Mutations in a minibinder against a DUF309 protein

The target is a DUF309 domain-containing protein from Archaea.

Target sequence: MPQPKARELSQDEMNLLEEGLEEFDNGRYWHAHESWEDLWNSLKRRFAPPEEVLLVQGMIQTSALLLHYENKNHRGVTSQWEKLYPKLQDWGVAWGLDIATHLTAIETFAADVNLWSKDPRGHLFPRA

Starting binder sequence: SVLGELTPRERRLFHRQVRRLRENLAAAGQGEAAVQRARRRLEAAFRRVLASETDPARRERRVEQAAIQVNIEVWLALQ

The two are predicted to dock like this:
């Protein structure tokens, strides 16, 4: 199965990506969501490849999943996982980020919804 | 309306989230009817938190989380 390859982001788009990463890594998942929505809008406006739009969408959904996990919302976590998985499953590395490792980590939270034994704040978005 | 029951900070959050919903719906070619449906969904989500949470600090965090969830779900439906 071929892995998609992400094209270079503009500087403004890279700034949005990095702002969202900083927010994500500090556990401010709702702010990460807002920065990455702006990135998503930029990609849509310039007609970026659909897989890159879906990639950003999946990244946003991992932040939403962790928000639901913090709230012990079983349905919220499960719903986000089911929707995000097909968006991220074929990626390896994109924009300097290790998407595959991130997805594997997110899966462990999705699998823990009967125990709530993990701390999302210990998970940083992996860099390649 | 739920807006009359919100603190000023919660009202600002509500309006910020409606603005983001409008931006995302417009980017997807959706009109004002879709915006109003999304707004009503946001109001319902806020109302559920207000009905179930009495601590002001926890309430504020929970309405913020609910707003983001509604935004993400509406946004995903555009795909």

All structures and binding effects described here were computed, and none was measured.

Round 1 made the Q17K/Q79N change, which was predicted to help binding. The starting binder could not be placed reliably on the target, but this variant could. K17, in the binder's first helix, formed a salt bridge with target E34, while N79, in the terminal loop, lay against target W40 and Q57 and hydrogen bonded to Q57. Both contacts made chemical sense, but the round could not divide the credit between them. The double mutant became the current lead.

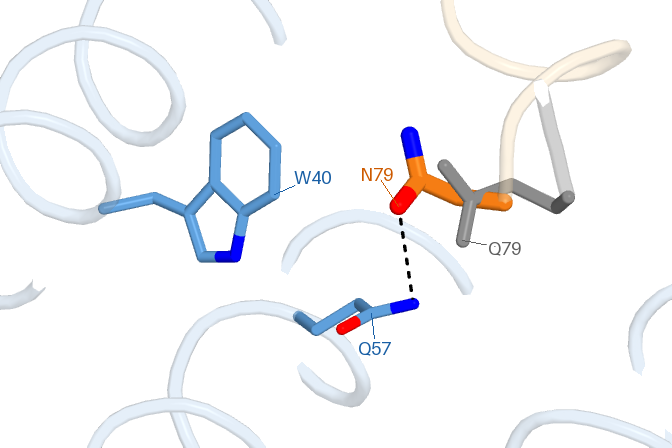
Q79N near target W40 and Q57, with the old binder laid onto the new pose, the old side chain in gray, the new one in orange and target residues in blue. In every panel, a dashed line is a polar contact in that particular model; a bond that most other predictions lack is treated as absent in the text.

Round 2 tried W75F, and predicted affinity went sharply down. In the current lead, W75 on the third helix rested against target H33, E37, W40, Q57 and I60. With phenylalanine there was no convincing docked structure. An aromatic ring alone was apparently not enough, perhaps because it took the larger indole to span this patch. W75 stayed.

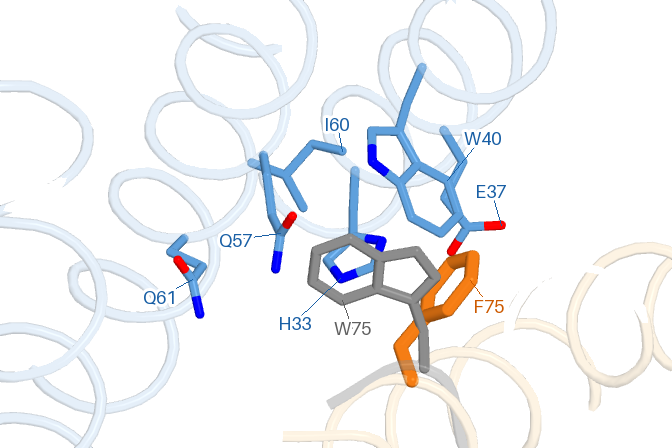
W75F among target H33, E37, W40, Q57, I60 and Q61, with the variant laid onto the earlier design's pose.

Round 3 tested N24R, and its computed consequence for complex formation was a large loss. N24, on the first helix, had hydrogen bonded to target E37 and N41, whereas the arginine variant had no dependable binding mode. A positive charge beside E37 looked reasonable on paper, but the site probably required the short reach of asparagine's amide. The mutation was dropped.

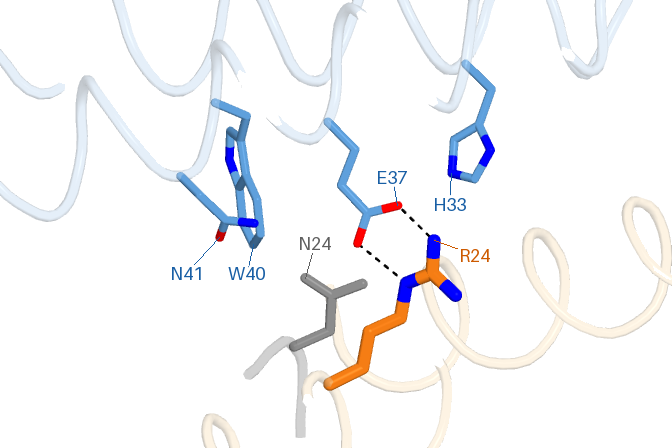
N24R with target H33, E37, W40 and N41.

In round 4, the R20N/N24K change was predicted to hurt binding badly. First-helix R20 had leaned on target E34 and formed salt bridges with E37 and D38. Asparagine removed that charge, while lysine replaced the amide at 24 that had bonded to target E37 and N41. The complex could no longer be modelled with confidence. Either mutation could have been responsible, and neither was kept.

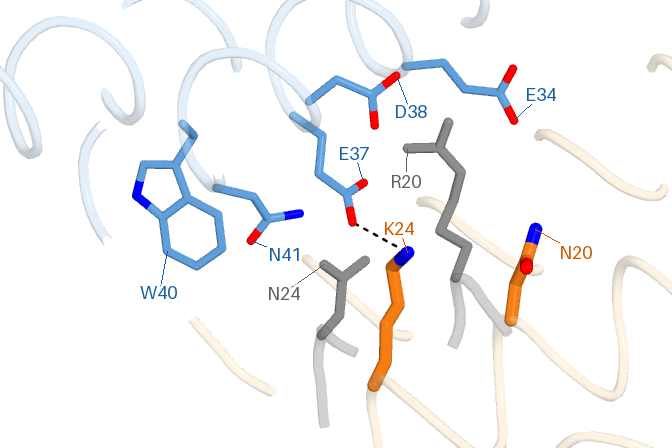
R20N/N24K with target E34, E37, D38, W40 and N41.

Round 5 checked W75I, and modelled affinity came back down. Isoleucine still touched target E37, W40 and Q57 but no longer reached H33 or I60. The binder shifted, gaining contacts such as its I68 against target H33, while its R20 and I68 stopped packing against target E34 and its N71 lost a hydrogen bond to that residue. As with phenylalanine, a smaller side chain seemed unable to stand in for tryptophan, so the current lead stood.

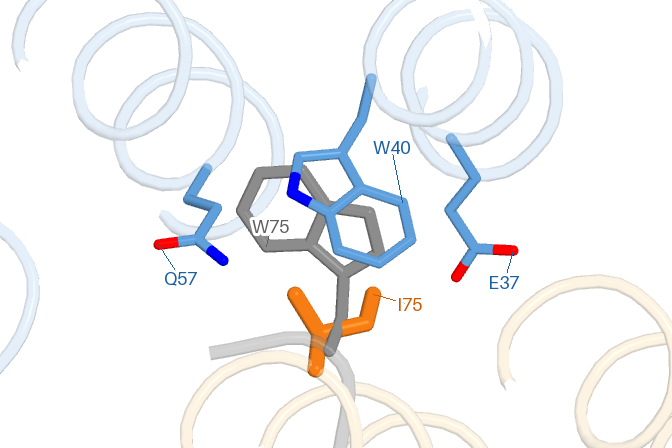
W75I with target E37, W40 and Q57, with the old binder laid onto the new pose.

Round 6 brought K17E, with a large predicted loss in complex formation. The mutation replaced the lysine that had paired with target E34, and no reliable pose remained. The likely reason was that an attraction had become a repulsion between two carboxylates. K17 was retained.

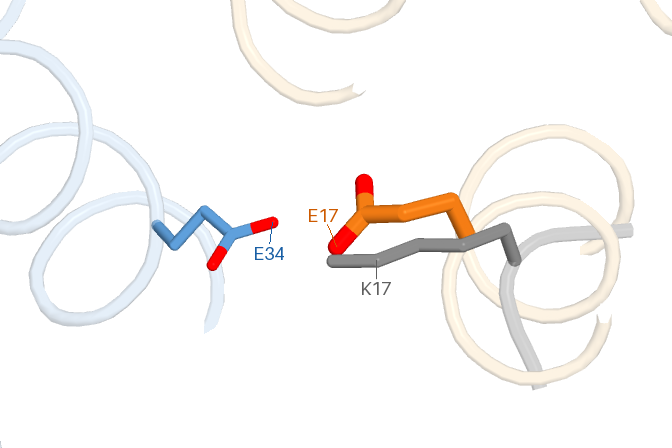
K17E beside target E34.

The E23R change in round 7 was predicted to help binding. On the first helix, E23 had formed a salt bridge with target R45. Arginine switched partners, pairing with target D38 and lying against N41. Elsewhere, binder N71 lost its hydrogen bond to target E34, and binder N79 came off target W40. Adding another positive charge along the target's acidic stretch apparently outweighed those losses. E23R joined Q17K/Q79N in the current lead.

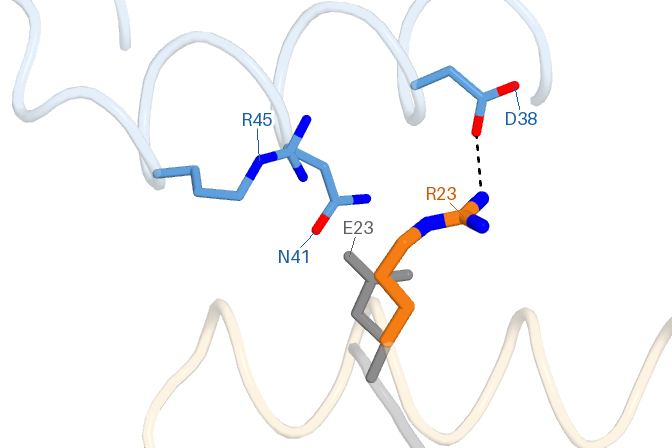
E23R with target D38, N41 and R45.

Round 8 combined Q65D/N79H, and predicted affinity fell steeply. Third-helix Q65 had rested on target W30, whereas aspartate only grazed W30 and H31. N79 had packed against and hydrogen bonded to target Q57, with a backbone hydrogen bond to K87. Histidine instead lay on target W40 and made a backbone hydrogen bond to Q57. The first helix also lost contacts with target E34, W40 and N41, although its R23 gained a salt bridge to E37. The blame could not be assigned to one mutation, and both were dropped.

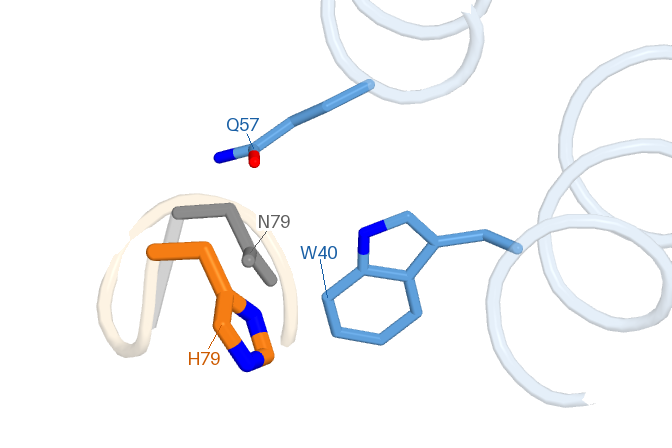
N79H with target W40 and Q57.

Round 9 restored the starting residue with N79Q, and the modelled result for complex formation was a loss. Glutamine kept both the packing and the hydrogen bond with target Q57, but the backbone hydrogen bond to target K87 was gone. One extra methylene may have moved the binder's tail out of position. This isolated a contribution from N79, which stayed in the current lead.

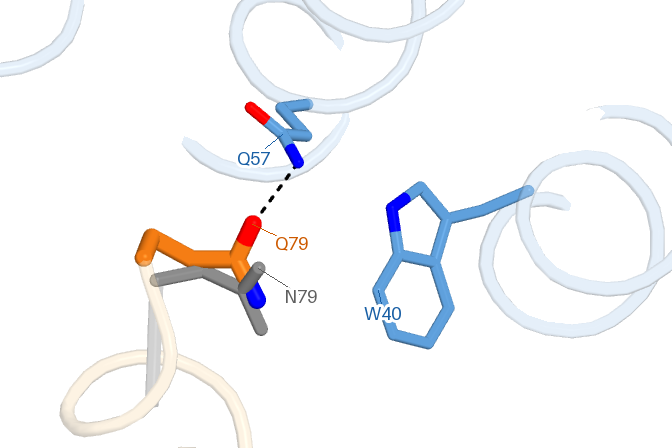
N79Q with target W40 and Q57.

In round 10, the Q65D change alone was predicted to hurt binding. Glutamine had lain against target W30, and aspartate made no lasting contact at all. A shorter, charged side chain was presumably a poor partner for an indole ring. The penalty was smaller than in round 8, suggesting that N79H had added damage there. Q65 was kept.

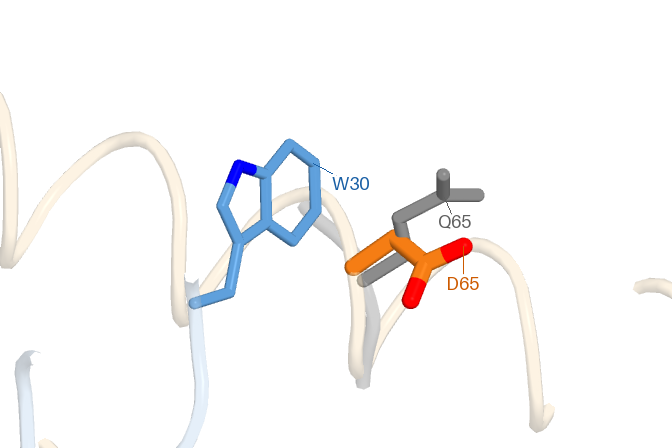
Q65D beside target W30.

Round 11 tested R20E/L76K, and computed affinity went far down. In the current lead, R20 formed salt bridges with target E34, E37 and D38 and hydrogen bonded to the E34 backbone, while third-helix L76 touched target A64. The variant had no trustworthy pose and was set aside. Putting glutamate into an acidic cluster was the obvious suspect, although the lysine could also have contributed.

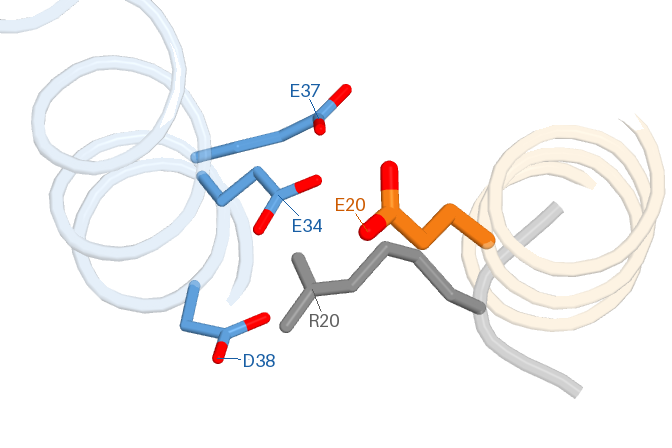
R20E with target E34, E37 and D38.

Round 12 paired N24R/N79Q, and the predicted consequence was a large loss in complex formation. The mutations replaced the asparagine that bonded to target E37 and N41 and touched W40, along with the one that engaged target Q57 and K87. The binder could not be docked with any certainty. Each mutation had been unfavorable alone, and there was no sign that one compensated for the other. The current lead was unchanged.

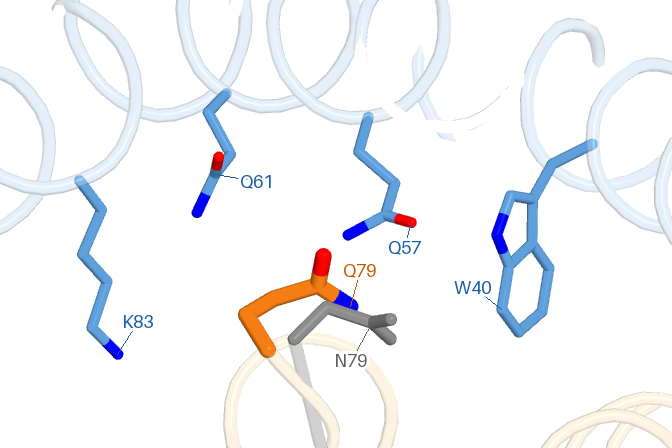
N79Q with target W40, Q57, Q61 and K83, with the variant laid onto the earlier design's pose.

The I68V/W75F change in round 13 was predicted to hurt binding severely. Both mutations trimmed third-helix side chains. Valine kept the contact I68 had with target W30 and added H33, while phenylalanine kept target E37, W40, Q57 and I60 but lost H33. The binder moved, its Q69 gaining a hydrogen bond to target H68 as its R23, I72 and L76 left target N41, W30 and A64, respectively. The result agreed with round 2 but said little about I68V alone. Neither was carried forward.

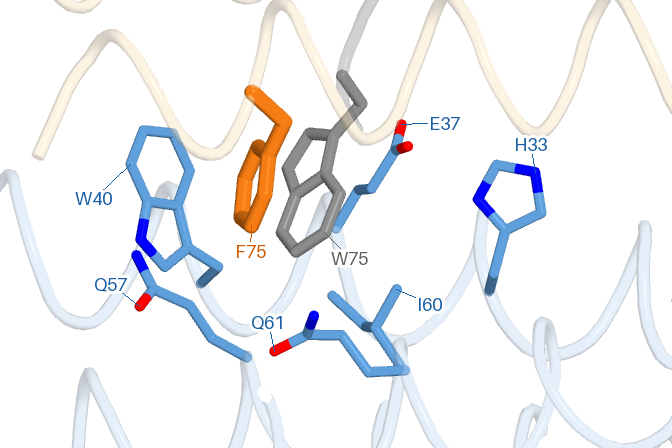
W75F with target H33, E37, W40, Q57, I60 and Q61.

Round 14 checked N71G, and modelled affinity dropped sharply. Binder N71, on the third helix, had hydrogen bonded to target E37, which glycine hardly reached. Binder N24 and A27 also came off target W40 and binder R23 off target N41, though N79 regained its contact with W40. Beyond removing the amide, glycine may have loosened the helix. N71 stayed.

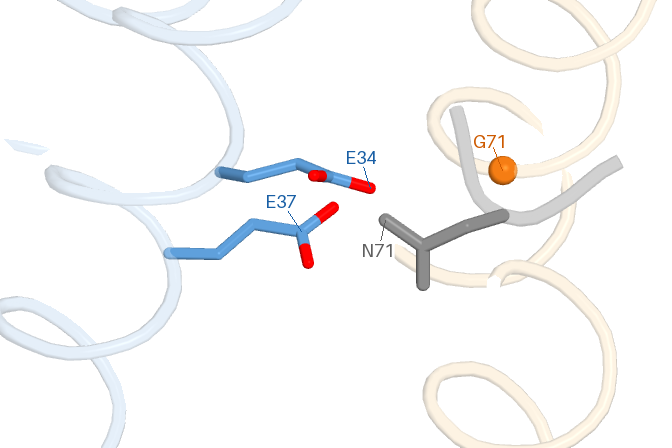
N71G with target E34 and E37.

Round 15 tried N71H, and the computed effect on complex formation was another large loss. Histidine still hydrogen bonded to target E37 and added packing against H33 and E37, but the binder shifted. Its R16, I68 and L76 found new partners in target E34, L67 and Q61, while its R23, A27 and I72 lost their packing with target N41, W40 and W30. That trade did not clearly explain so large a penalty. Taken with glycine, it suggested that asparagine's size mattered as well as its hydrogen bond, and the current lead stood.

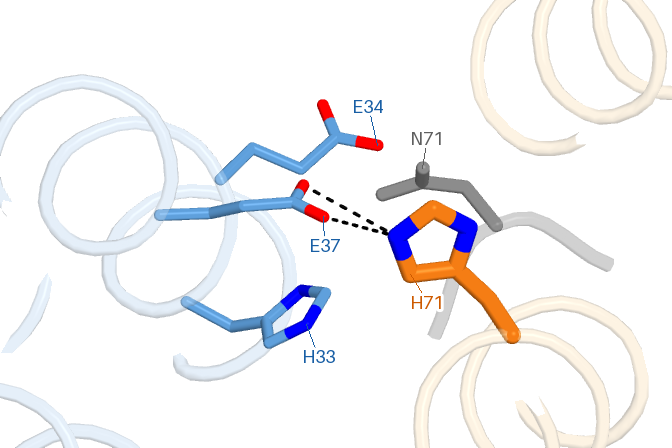
N71H with target H33, E34 and E37.

In round 16, the K17E change, now made with R23 present, was again predicted to hurt binding badly. The lysine that bridged to target E34 was gone, and no credible pose emerged. The extra arginine evidently could not make up for the charge reversal, so K17 remained.

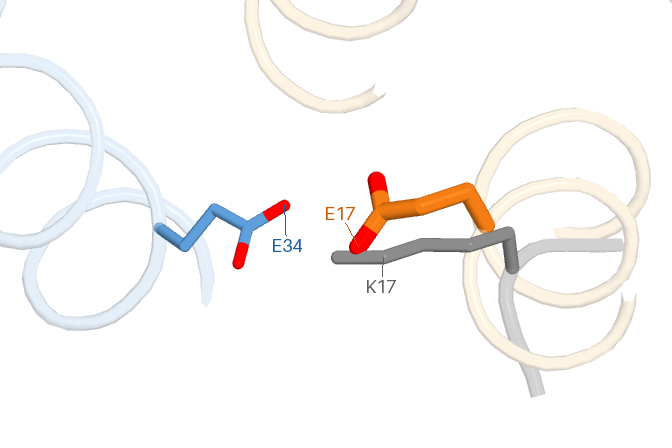
K17E next to target E34.

Round 17 tested L76D, and predicted affinity went up. Leucine had only rested against target A64. Aspartate hydrogen bonded to target Q80 and made both a salt bridge and a backbone hydrogen bond with target K83. This third-helix position apparently lay within reach of a polar, positive patch that suited a carboxylate. That would also fit the poor showing of the L76K-containing variant in round 11, though R20E confounded that test. L76D was kept.

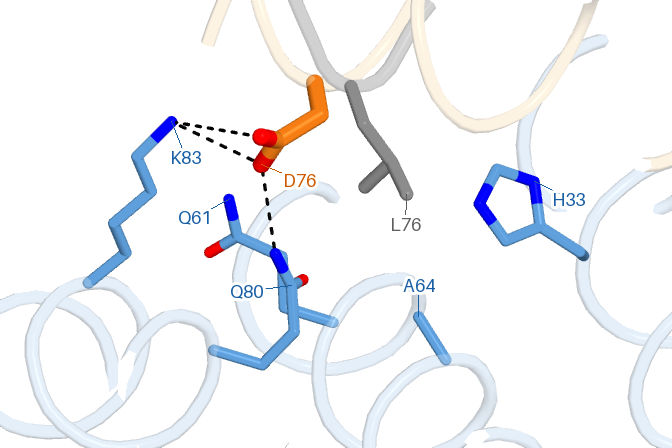
L76D with target H33, Q61, A64, Q80 and K83.

The best design overall was Q17K/E23R/L76D/Q79N, which had a confidently modelled interface and was predicted to bind far better than the start.

Final binder sequence: SVLGELTPRERRLFHRKVRRLRRNLAAAGQGEAAVQRARRRLEAAFRRVLASETDPARRERRVEQAAIQVNIEVWDALN

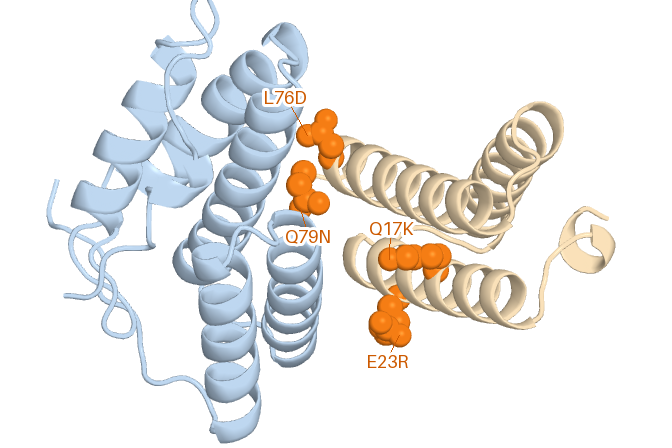
The whole final complex, with the target in pale blue, the binder in pale orange and the side chains that differ from the start as orange spheres.

For this target, the predictions favored positive side chains along the binder's first helix, facing an acidic stretch. K17 paired with target E34, R20 with E34, E37 and D38, and R23 with D38. The preferred charge was local, however, since binder position 76 did better with aspartate, facing target Q80 and K83.

They also favored tryptophan at binder position 75, spread across target H33, E37, W40, Q57, I60 and Q61 in the final model. Around it, binder A27, I68 and I72 lay against target W40, W30 and H33, respectively. Asparagine beat every alternative tried at three hydrogen-bonding positions: 24, facing target E37 and N41; 71, facing E37; and 79, facing Q57 and K87. Glutamine was preferred over aspartate at binder position 65, although it was not among the final model's contacts.

The predictions argued against an acid at binder position 17, smaller hydrophobic residues at 75, and replacing those asparagines with longer side chains or, at 71, glycine. Giving up the positive charge at 20 also looked costly, though it was tested only alongside other mutations.